# Mutational analysis of an antibody Fv modelled against acyl carrier protein

Target, acyl carrier protein: MDIFEKVKQIIVDQLGVDEEEVTMETSFEDLNADSLDIVELIMALEEEFELEIPDEDAEKITTVADAVEYIKNRV

Starting Fv, heavy and light variable domains: VH: EVQLVESGGGLVQPGGSLRLSCAASGFTLSDKSIHWVRQAPGKGLEWVARINTNLDIINYADSVKGRFTISADTSKNTAYLQMNSLRAEDTAVYYCARGNFGRGGRAFEYWGQGTLVTVSS VL: DIQMTQSPSSLSASVGDRVTITCRASQDTYSALAWYQQKPGKAPKLLIYSASRLQSGVPSRFSGSGSGTDFTLTISSLQPEDFATYYCQQSYFQPYTFGQGTKVEIK

Here is the predicted structure of the unmutated complex.
Amino acid sequence: MDIFEKVKQIIVDQLGVDEEEVTMETSFEDLNADSLDIVELIMALEEEFELEIPDEDAEKITTVADAVEYIKNRV
Amino acid sequence: EVQLVESGGGLVQPGGSLRLSCAASGFTLSDKSIHWVRQAPGKGLEWVARINTNLDIINYADSVKGRFTISADTSKNTAYLQMNSLRAEDTAVYYCARGNFGRGGRAFEYWGQGTLVTVSS
Amino acid sequence: DIQMTQSPSSLSASVGDRVTITCRASQDTYSALAWYQQKPGKAPKLLIYSASRLQSGVPSRFSGSGSGTDFTLTISSLQPEDFATYYCQQSYFQPYTFGQGTKVEIK
């Protein structure tokens, strides 16, 4: 499974950004995500990867790499 | 709407083999994990195995690792549990289950009716 | 493995009683805790997920509480259809583990 590609597609779908804007180094702030966008993104990641992401962990997920590493260690 | 139907249970001797099926309807099986959970007569629930073909994930409980194989045929929307080297302690009703995951956790919202496996001489 | 210990193992109660069942995990489950009801010959039915969230279609007399390692299922006013066995389940760490069950019987 390519976790980055799945995360990228979710970000593209949720935030309406172009695929080329999403790299491992990209932050959600770079994509102009507000706090509601982040909550919805976390919910979409939980759904796709069948995870529970506690709020305290979600607060630490600020970049695409953060999301990918979080998921990789818990699937 | 969502339904899971188990089949393939029966009486088998120790050391024998049996294959259980879990036919899914109302959703695409490859989109969600399918779990097997068993319950020995008069006992509690024990998680057995998980498959998610979309995530390429298969997991087993230690008690069945090396003896049981979970699989899926997405063209038939069906999961399977191949049980080999069966032992008396494998006697149970076997349920297949699906979670409704998200912020709500990995709780099992959907269960089949169960199929009884009896391992006895 | 995470051990899930329910208390009590069984109880007798009357219609209208307030019933509480506890579940203790051997380590933090990060609120990935569910409660199920099971009647003889039937599959378990999900009541509560994420420790405190009521599943759709479940009567509001059922509630869940707790965090960390200690969780409680409460039935505020027991009804005739509530006589059953109840199980807690953690689903944060594999293997996903269930409590041993609590049988609620009519007095």
């Amino acid at each position: 499974m390519d976790i980055f590609e799945k995360v990228k597609q979710i970000i593209v779908d949720q935030l309406g950004v172009d695929e080329e804007e999403v790299t491992m180094e990209t932050s959600f702030e770079d994509l102009n995500a507000d706090s509601l966008d982040i909550v919805e993104l976390i919910m979409a990641l939980e759904e796709e990867f069948e995870l529970e992401i506690p709020d305290e962990d979600a607060e630490k997920i600020t970049t695409v790499a953060d999301a990918v590493e979080y998921i990789k260690n818990r699937v | 709407e969502v339904q899971l139907v188990e089949s393939g249970g029966g009486l088998v001797q120790p050391g024998g083999s049996l294959r259980l099926s879990c036919a899914a309807s109302g959703f695409t099986l490859s989109d969600k994990s399918i779990h097997w959970v068993r319950q020995a007569p008069g006992k509690g629930l024990e998680w057995v195995a998980r498959i998610n073909t979309n995530l390429d994930i298969i997991n087993y409980a230690d008690s069945v690792k090396g003896r049981f194989t979970i699989s899926a045929d997405t063209s038939k929307n069906t999961a399977y549990l191949q049980m080999n080297s069966l032992r008396a302690e494998d006697t149970a009703v076997y349920y297949c289950a699906r979670g409704n995951f998200g912020r709500g956790g990995r709780a099992f919202e959907y269960w089949g009716q169960g199929t009884l496996v009896t391992v006895s001489s | 493995d995470i051990q899930m210990t329910q208390s009590p193992s069984s109880l007798s109660a009357s219609v209208g009683d307030r019933v509480t069942i506890t579940c203790r995990a051997s380590q933090d489950t990060y609120s990935a805790l569910a409660w199920y009801q099971q009647k003889p010959g039937k599959a378990p039915k999900l009541l509560i997920y994420s420790a405190s969230r009521l599943q759709s279609g479940v009567p509001s007399r059922f509630s869940g509480s707790g965090s960390g390692t200690d969780f409680t299922l409460t039935i505020s006013s027991l009804q005739p259809e509530d006589f059953a066995t109840y199980y807690c389940q953690q689903s944060y760490f594999q293997p996903y583990t269930f409590g041993q069950g609590t049988k609620v019987e009519i007095k």

The site centers on an acidic stretch of the target, where a helix bearing E46, E47 and E48 runs into a loop containing E50, L51, E52 and P54. Target M1, K6, F49 and the C-terminal V75 lie alongside. In the starting design, heavy S33, R50 and N52 converge on target E50, heavy K32 pairs with target E47, and the light chain reaches target E52 and P54.

All structures and binding effects described here are computed, and none has been measured. Numbering runs sequentially along each chain rather than by an antibody scheme. Each variant is built on and compared with the incumbent, the best design up to that point.

## The heavy-chain loops and the acidic stretch

If the binder is given heavy L55I/R106E, it is predicted to bind far worse. In the incumbent, heavy L55 in CDR-H2 packs against target M1, K6 and F49, while heavy R106 in CDR-H3 hydrogen bonds to the backbone of target E50. The variant has no reliable pose. A glutamate facing an acidic loop is a plausible cause, but its effect cannot be separated from that of the isoleucine.

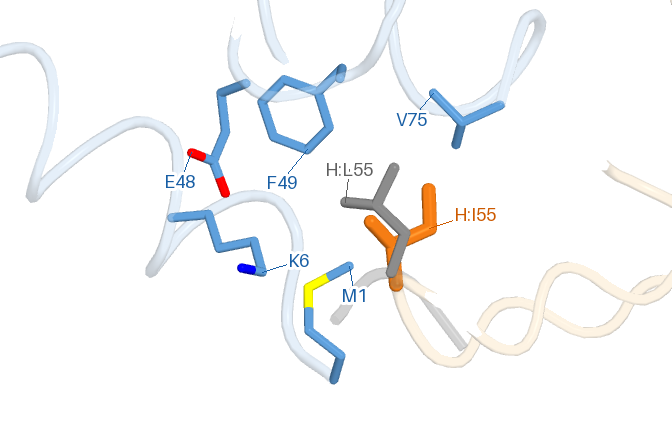
Heavy L55I beside target M1, K6, E48, F49 and V75, with the old side chain in gray, the new one in orange and target residues in blue. In every panel, a dashed line is a polar contact in that particular model; the discussion ignores those that don't recur across predictions.

Should the binder carry heavy N54E/G105R, its predicted affinity falls sharply. Heavy N54 hydrogen bonds to target K6 and E48, and heavy G105 only grazes target E52. The variant does not settle into a defined complex. Repulsion between the new glutamate and target E48 may contribute, though neither mutation is isolated.

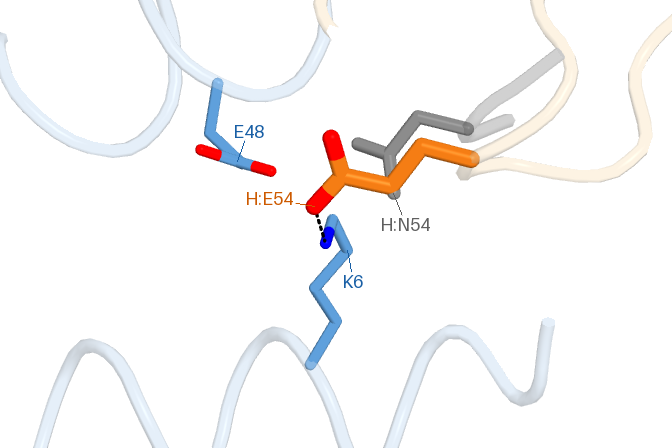
Heavy N54E with target K6 and E48.

The binder with heavy G102R/G104K is predicted to underperform the incumbent by a wide margin. In CDR-H3, heavy G102 lightly touches target E46, E47 and L51, and heavy G104 brushes target E52. Positive charge ought to suit these neighbors, yet no dependable pose emerges. One or both glycines may supply a backbone shape or close approach that long side chains prevent.

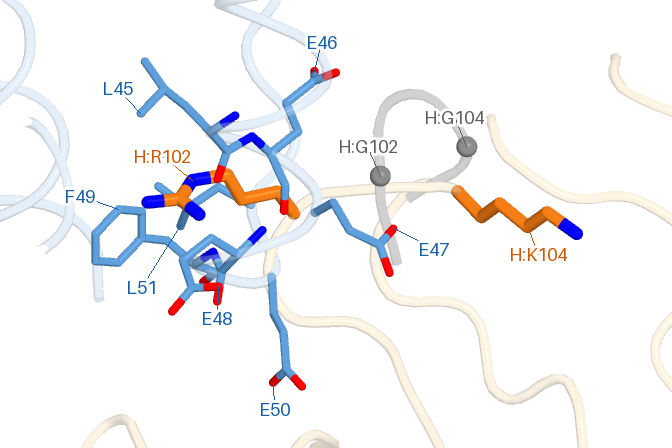
Heavy G102R/G104K laid onto the earlier design's pose, with target L45 through L51.

What heavy N52K/light S50N produces in the model is weaker binding. Heavy N52 hydrogen bonds to target E50, and light S50 in CDR-L2 does the same with target E52. The variant's placement is uncertain. Both replacements are longer, so they may overshoot carboxylates that the original side chains reach comfortably.

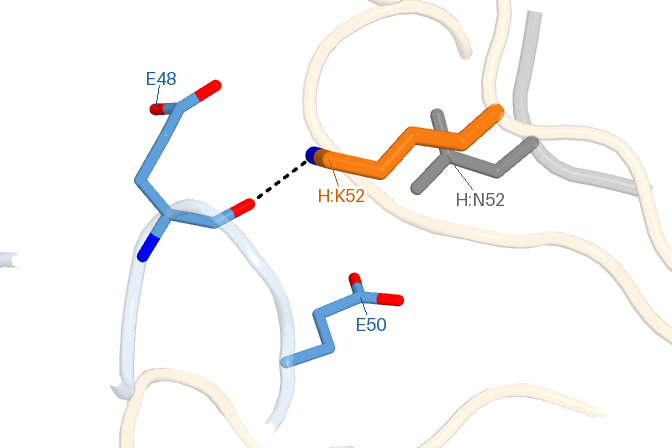
Heavy N52K with target E48 and E50.

The heavy R103Y/R106V mutant looks, by prediction, like a large step backward. Heavy R103 packs on target E46, forms a salt bridge with it and hydrogen bonds to the backbone of target I53. Heavy R106 supplies its bond to the target E50 backbone. With both arginines gone, no convincing complex forms, perhaps because CDR-H3 loses its positive charge and side-chain bonds together.

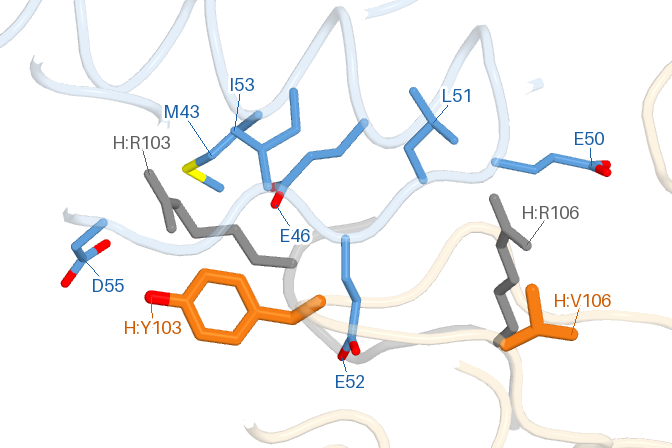
Heavy R103Y/R106V laid onto the earlier design's pose, with target residues including E46, E50 and I53.

For the heavy D31F/N54R variant, the modelled interface binds about as well as before. Heavy D31 in CDR-H1 hardly touches target E50, and the phenylalanine finds no lasting partner. Heavy R54 trades the asparagine's bonds to target K6 and E48 for a salt bridge and a backbone bond with E48. Heavy K32 gains a salt bridge to target E50 and heavy G102 a backbone bond to target E47, while heavy R103 stops packing on target E46. The changes appear to cancel, and the starting design remains the incumbent.

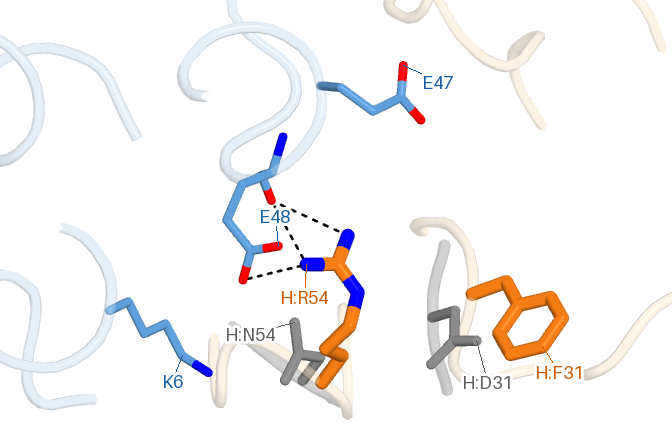
Heavy N54R and D31F with target K6, E47 and E48.

## CDR-H3 and CDR-L1 around target E52

If the binder is given heavy R103G/light S31T, it is expected to bind no differently. The glycine gives up all of the arginine's contacts with target E46 and I53 and merely skims target L51 and E52. Light T31, like the serine, only brushes target E52. Heavy R103 therefore seems less important than its contacts suggest, possibly because an exposed salt bridge gains little over interaction with water. Neither mutation is kept.

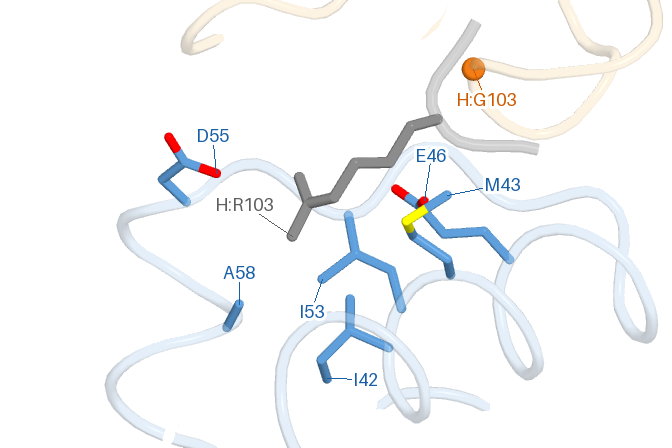
Heavy R103G with target I42, M43, E46, I53, D55 and A58.

Should the binder carry light A32V, its affinity is predicted to rise. The CDR-L1 alanine scarcely reaches target E52, whereas the valine packs against it, probably filling a gap along the glutamate's nonpolar stem. In CDR-L3, light Y92 now packs on target R74 and light Q94 bonds to the backbone of target V75. Heavy G102 gains a backbone bond to target E47, and heavy R103 loses its packing on target E46. This variant becomes the incumbent.

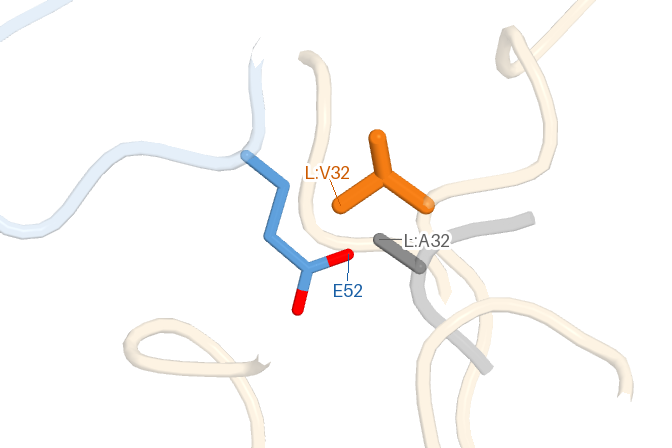
Light A32V with target E52.

## CDR-H2 at the target's termini and CDR-H3 at its loop

The binder with heavy D56V/I57M is expected to fall far short of the incumbent. Heavy D56 makes only glancing contact with target M1, and heavy I57 packs on target V75. The variant yields no reliable pose. A flexible methionine may fit less well than isoleucine, or the aspartate may help shape the CDR-H2 turn.

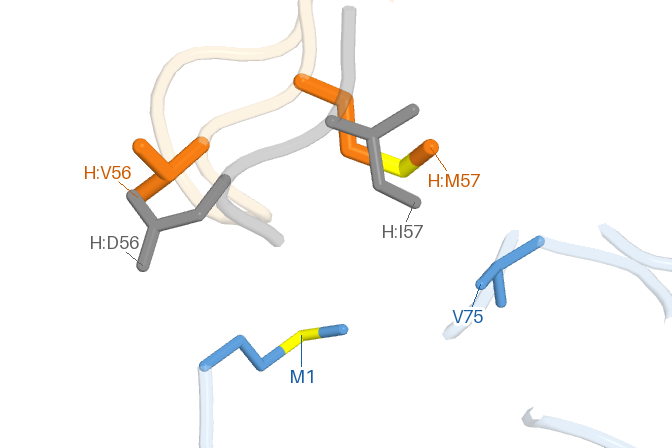
Heavy I57M and D56V with target M1 and V75.

What heavy G105K produces is much weaker predicted binding. The glycine sits at the edge of target E52, and the lysine variant cannot be placed with confidence. The contacts do not explain this, but positive charge at heavy 105 is evidently not sufficient in this version of the loop.

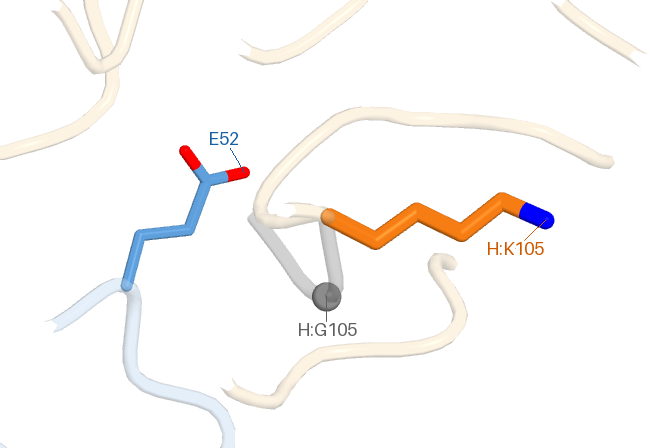
Heavy G105K laid onto the earlier design's pose, with target E52.

The heavy D56W mutant looks like a major setback in the model. The aspartate hardly meets target M1, yet replacing it leaves no defined complex. Both variants that put a hydrophobic residue here fare badly, which suggests that heavy D56 supports the loop's shape rather than a direct contact.

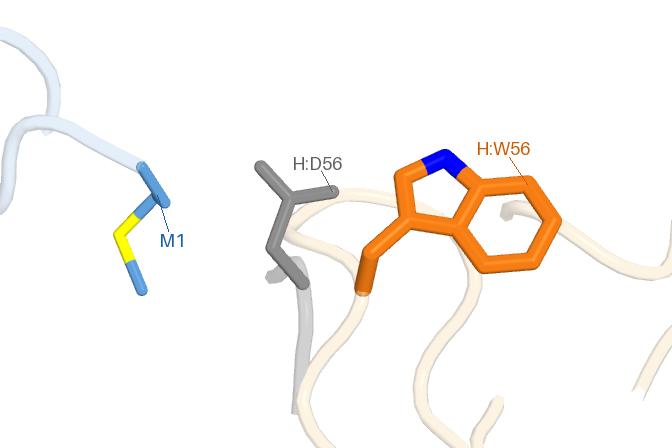
Heavy D56W laid onto the earlier design's pose, with target M1.

## CDR-H3 and CDR-L3 between target E46 and R74

For the heavy R106T/light F93G variant, the interface is predicted to bind better. In the incumbent, heavy R106 bonds to the backbones of target E50 and R74 but also brings its charge close to that of R74. Threonine only grazes target E50, and neither residue at light 93 holds a steady contact. Heavy R103 recovers its bond to the target I53 backbone, while the heavy G102 and light Q94 bonds lapse.

Relief of repulsion is a possible explanation, though light F93G may contribute. The earlier glutamate and valine at heavy 106 also remove the positive charge, but they differ in chemistry and come with other mutations. The variant is the new incumbent.

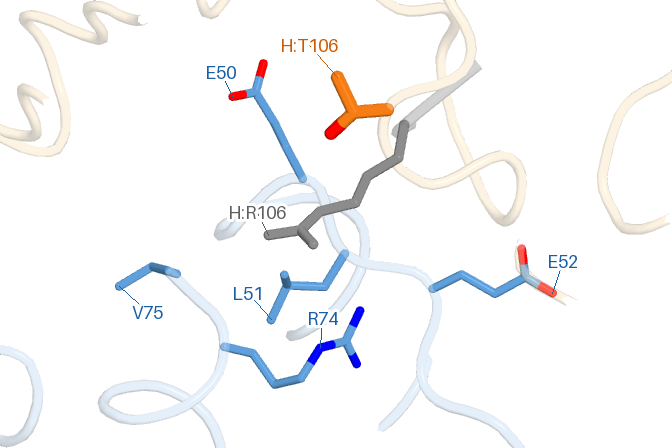
Heavy R106T with target E50, L51, E52, R74 and V75.

If the binder is given heavy G105R/light G93L, it is predicted to bind better. Where the glycine only skims the target loop, heavy R105 packs on target E46, E47, E50 and L51. It forms a salt bridge with E46, bonds to the L51 backbone and uses its own backbone to bond to E52. Light L93 packs on target R74, which the glycine does not. Heavy T106 now packs on target L51 and bonds to E52, and heavy K32 pairs with target E50. Heavy R103 loses its bonds to target E46 and I53, and light S50 its bond to target E52.

Both mutations are carried forward. The earlier arginine and lysine at heavy 105 each sit beside heavy R106, so removing that neighbor may be what lets a long basic side chain fit.

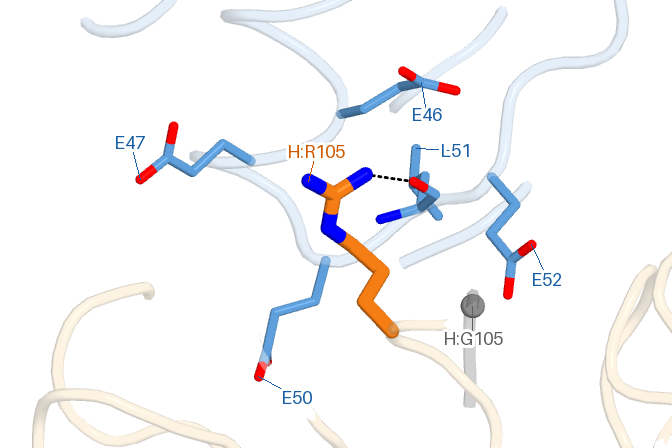
Heavy G105R, with the old binder laid onto the new pose, beside target E46, E47, E50, L51 and E52.

Should the binder carry heavy E109A, its computed affinity holds steady. Neither residue makes a sustained target contact from this position at the base of CDR-H3. Removing a negative charge away from the interface brings no apparent benefit, and the incumbent stays.

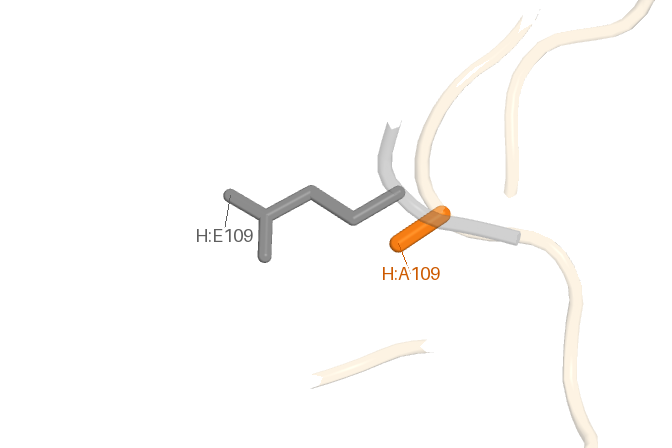
Heavy E109A, with no target residue near enough to be drawn.

The binder with heavy K32H/R105W is predicted to trail the incumbent by a long way. Heavy H32 loses the lysine's salt bridge to target E50. Heavy W105 still packs on target E47, E50 and L51 but loses the E46 salt bridge and the bonds to L51 and E52. Heavy T106 also lets go of target L51 and E52, although light S50 regains its bond to E52. Bulk seems a poor substitute for charge and hydrogen bonding here, though either mutation could account for the loss.

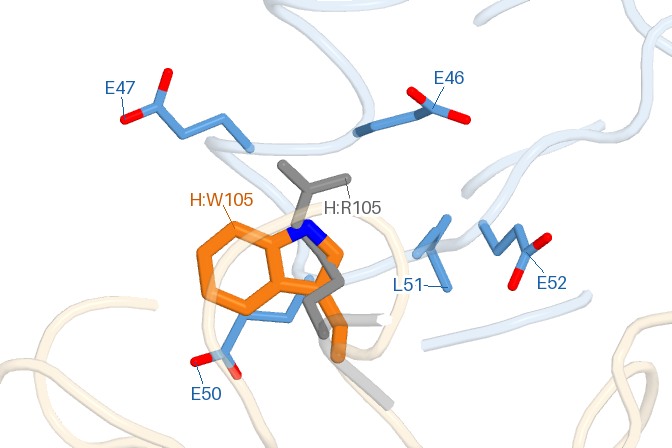
Heavy R105W with target E46, E47, E50, L51 and E52.

## The CDR-H2 and CDR-L1 flanks

What heavy L55V/light Y30G produces in the model is tighter binding. Heavy V55 keeps the leucine's packing on target K6, E48 and F49 but no longer reaches M1. Light G30 gives up the tyrosine's packing on target P54 and E56, barely touching P54. Light V32 now packs on that proline and light S50 bonds to target E52, while heavy R50 loses its salt bridge to target E50. Removing the ring may let the light chain sit closer, but the mutations are not separated. The variant replaces the incumbent.

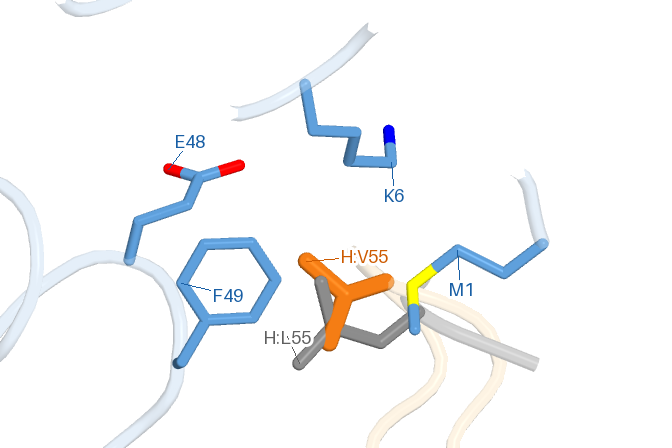
Heavy L55V with target M1, K6, E48 and F49.

The heavy V55L/light S31D mutant looks like an improvement in predicted binding. The restored leucine reaches target M1 again while retaining K6, E48 and F49. Light D31 just touches target P54, where the serine has no steady contact. Heavy R50 regains its salt bridge to target E50, and light Y92 and Q94 add backbone-mediated bonds with target R74. Fuller packing at heavy 55 is a plausible cause, although the aspartate may share the credit. Both mutations are retained.

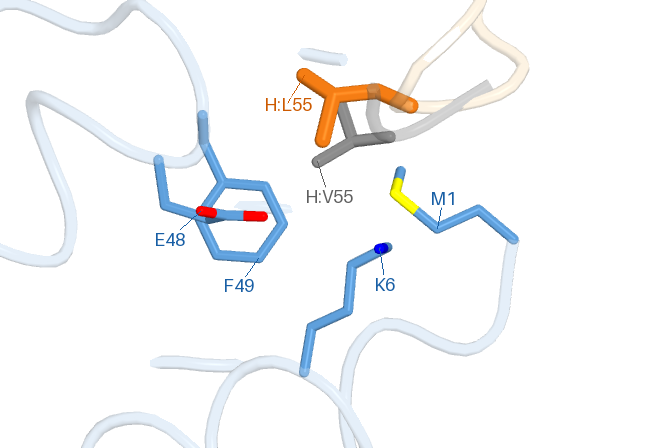
Heavy V55L with target M1, K6, E48 and F49.

## The resulting interface

The best design overall is this last variant: VH: EVQLVESGGGLVQPGGSLRLSCAASGFTLSDKSIHWVRQAPGKGLEWVARINTNLDIINYADSVKGRFTISADTSKNTAYLQMNSLRAEDTAVYYCARGNFGRGRTAFEYWGQGTLVTVSS VL: DIQMTQSPSSLSASVGDRVTITCRASQDTGDVLAWYQQKPGKAPKLLIYSASRLQSGVPSRFSGSGSGTDFTLTISSLQPEDFATYYCQQSYLQPYTFGQGTKVEIK

It differs from the start by heavy G105R/R106T and light Y30G/S31D/A32V/F93L. It is predicted to bind far better than the starting Fv, and its interface is modelled with confidence.

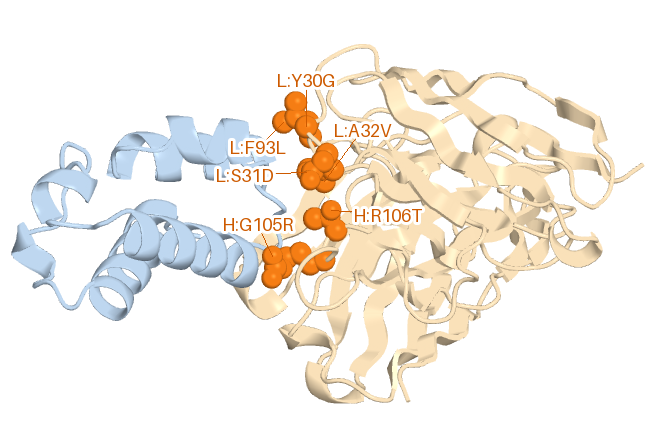
The whole final complex, with the target in pale blue, the binder in pale orange and side chains that differ from the start as orange spheres.

## What the predictions favor

At the center, the predictions favor surrounding target E50 with short hydrogen-bond donors, heavy S33 and N52, and a salt bridge from heavy R50. Arginine at heavy 105 reaches target E46 and L51 when paired with threonine at heavy 106, which engages target L51 and E52. Target E52 also takes a hydrogen bond from light S50 and packing from light V32, the only gain traced to a single mutation.

On the flanks, the models favor aliphatic side chains: heavy L55 against target M1, K6, E48 and F49, heavy I57 against target M1 and V75, and light L93 against target R74. Light Y92 spans target P54, D57 and R74 with its ring and hydrogen bonds, while heavy N59 and light Q94 bond to the target's C-terminal backbone. Light 30 needs no large side chain, and light D28 remains close to the like charge of target E56.

The predictions disfavor hydrophobic replacements of heavy D56 and a basic residue at heavy 105 beside heavy R106. Paired mutations also argue, less directly, against glutamate at heavy 54 or 106, long side chains at heavy 52, 102 or 104, and exchanging heavy K32 and R105 for histidine and tryptophan. Although the target is acidic, added positive charge appears to help only where the side chain has room and a specific partner.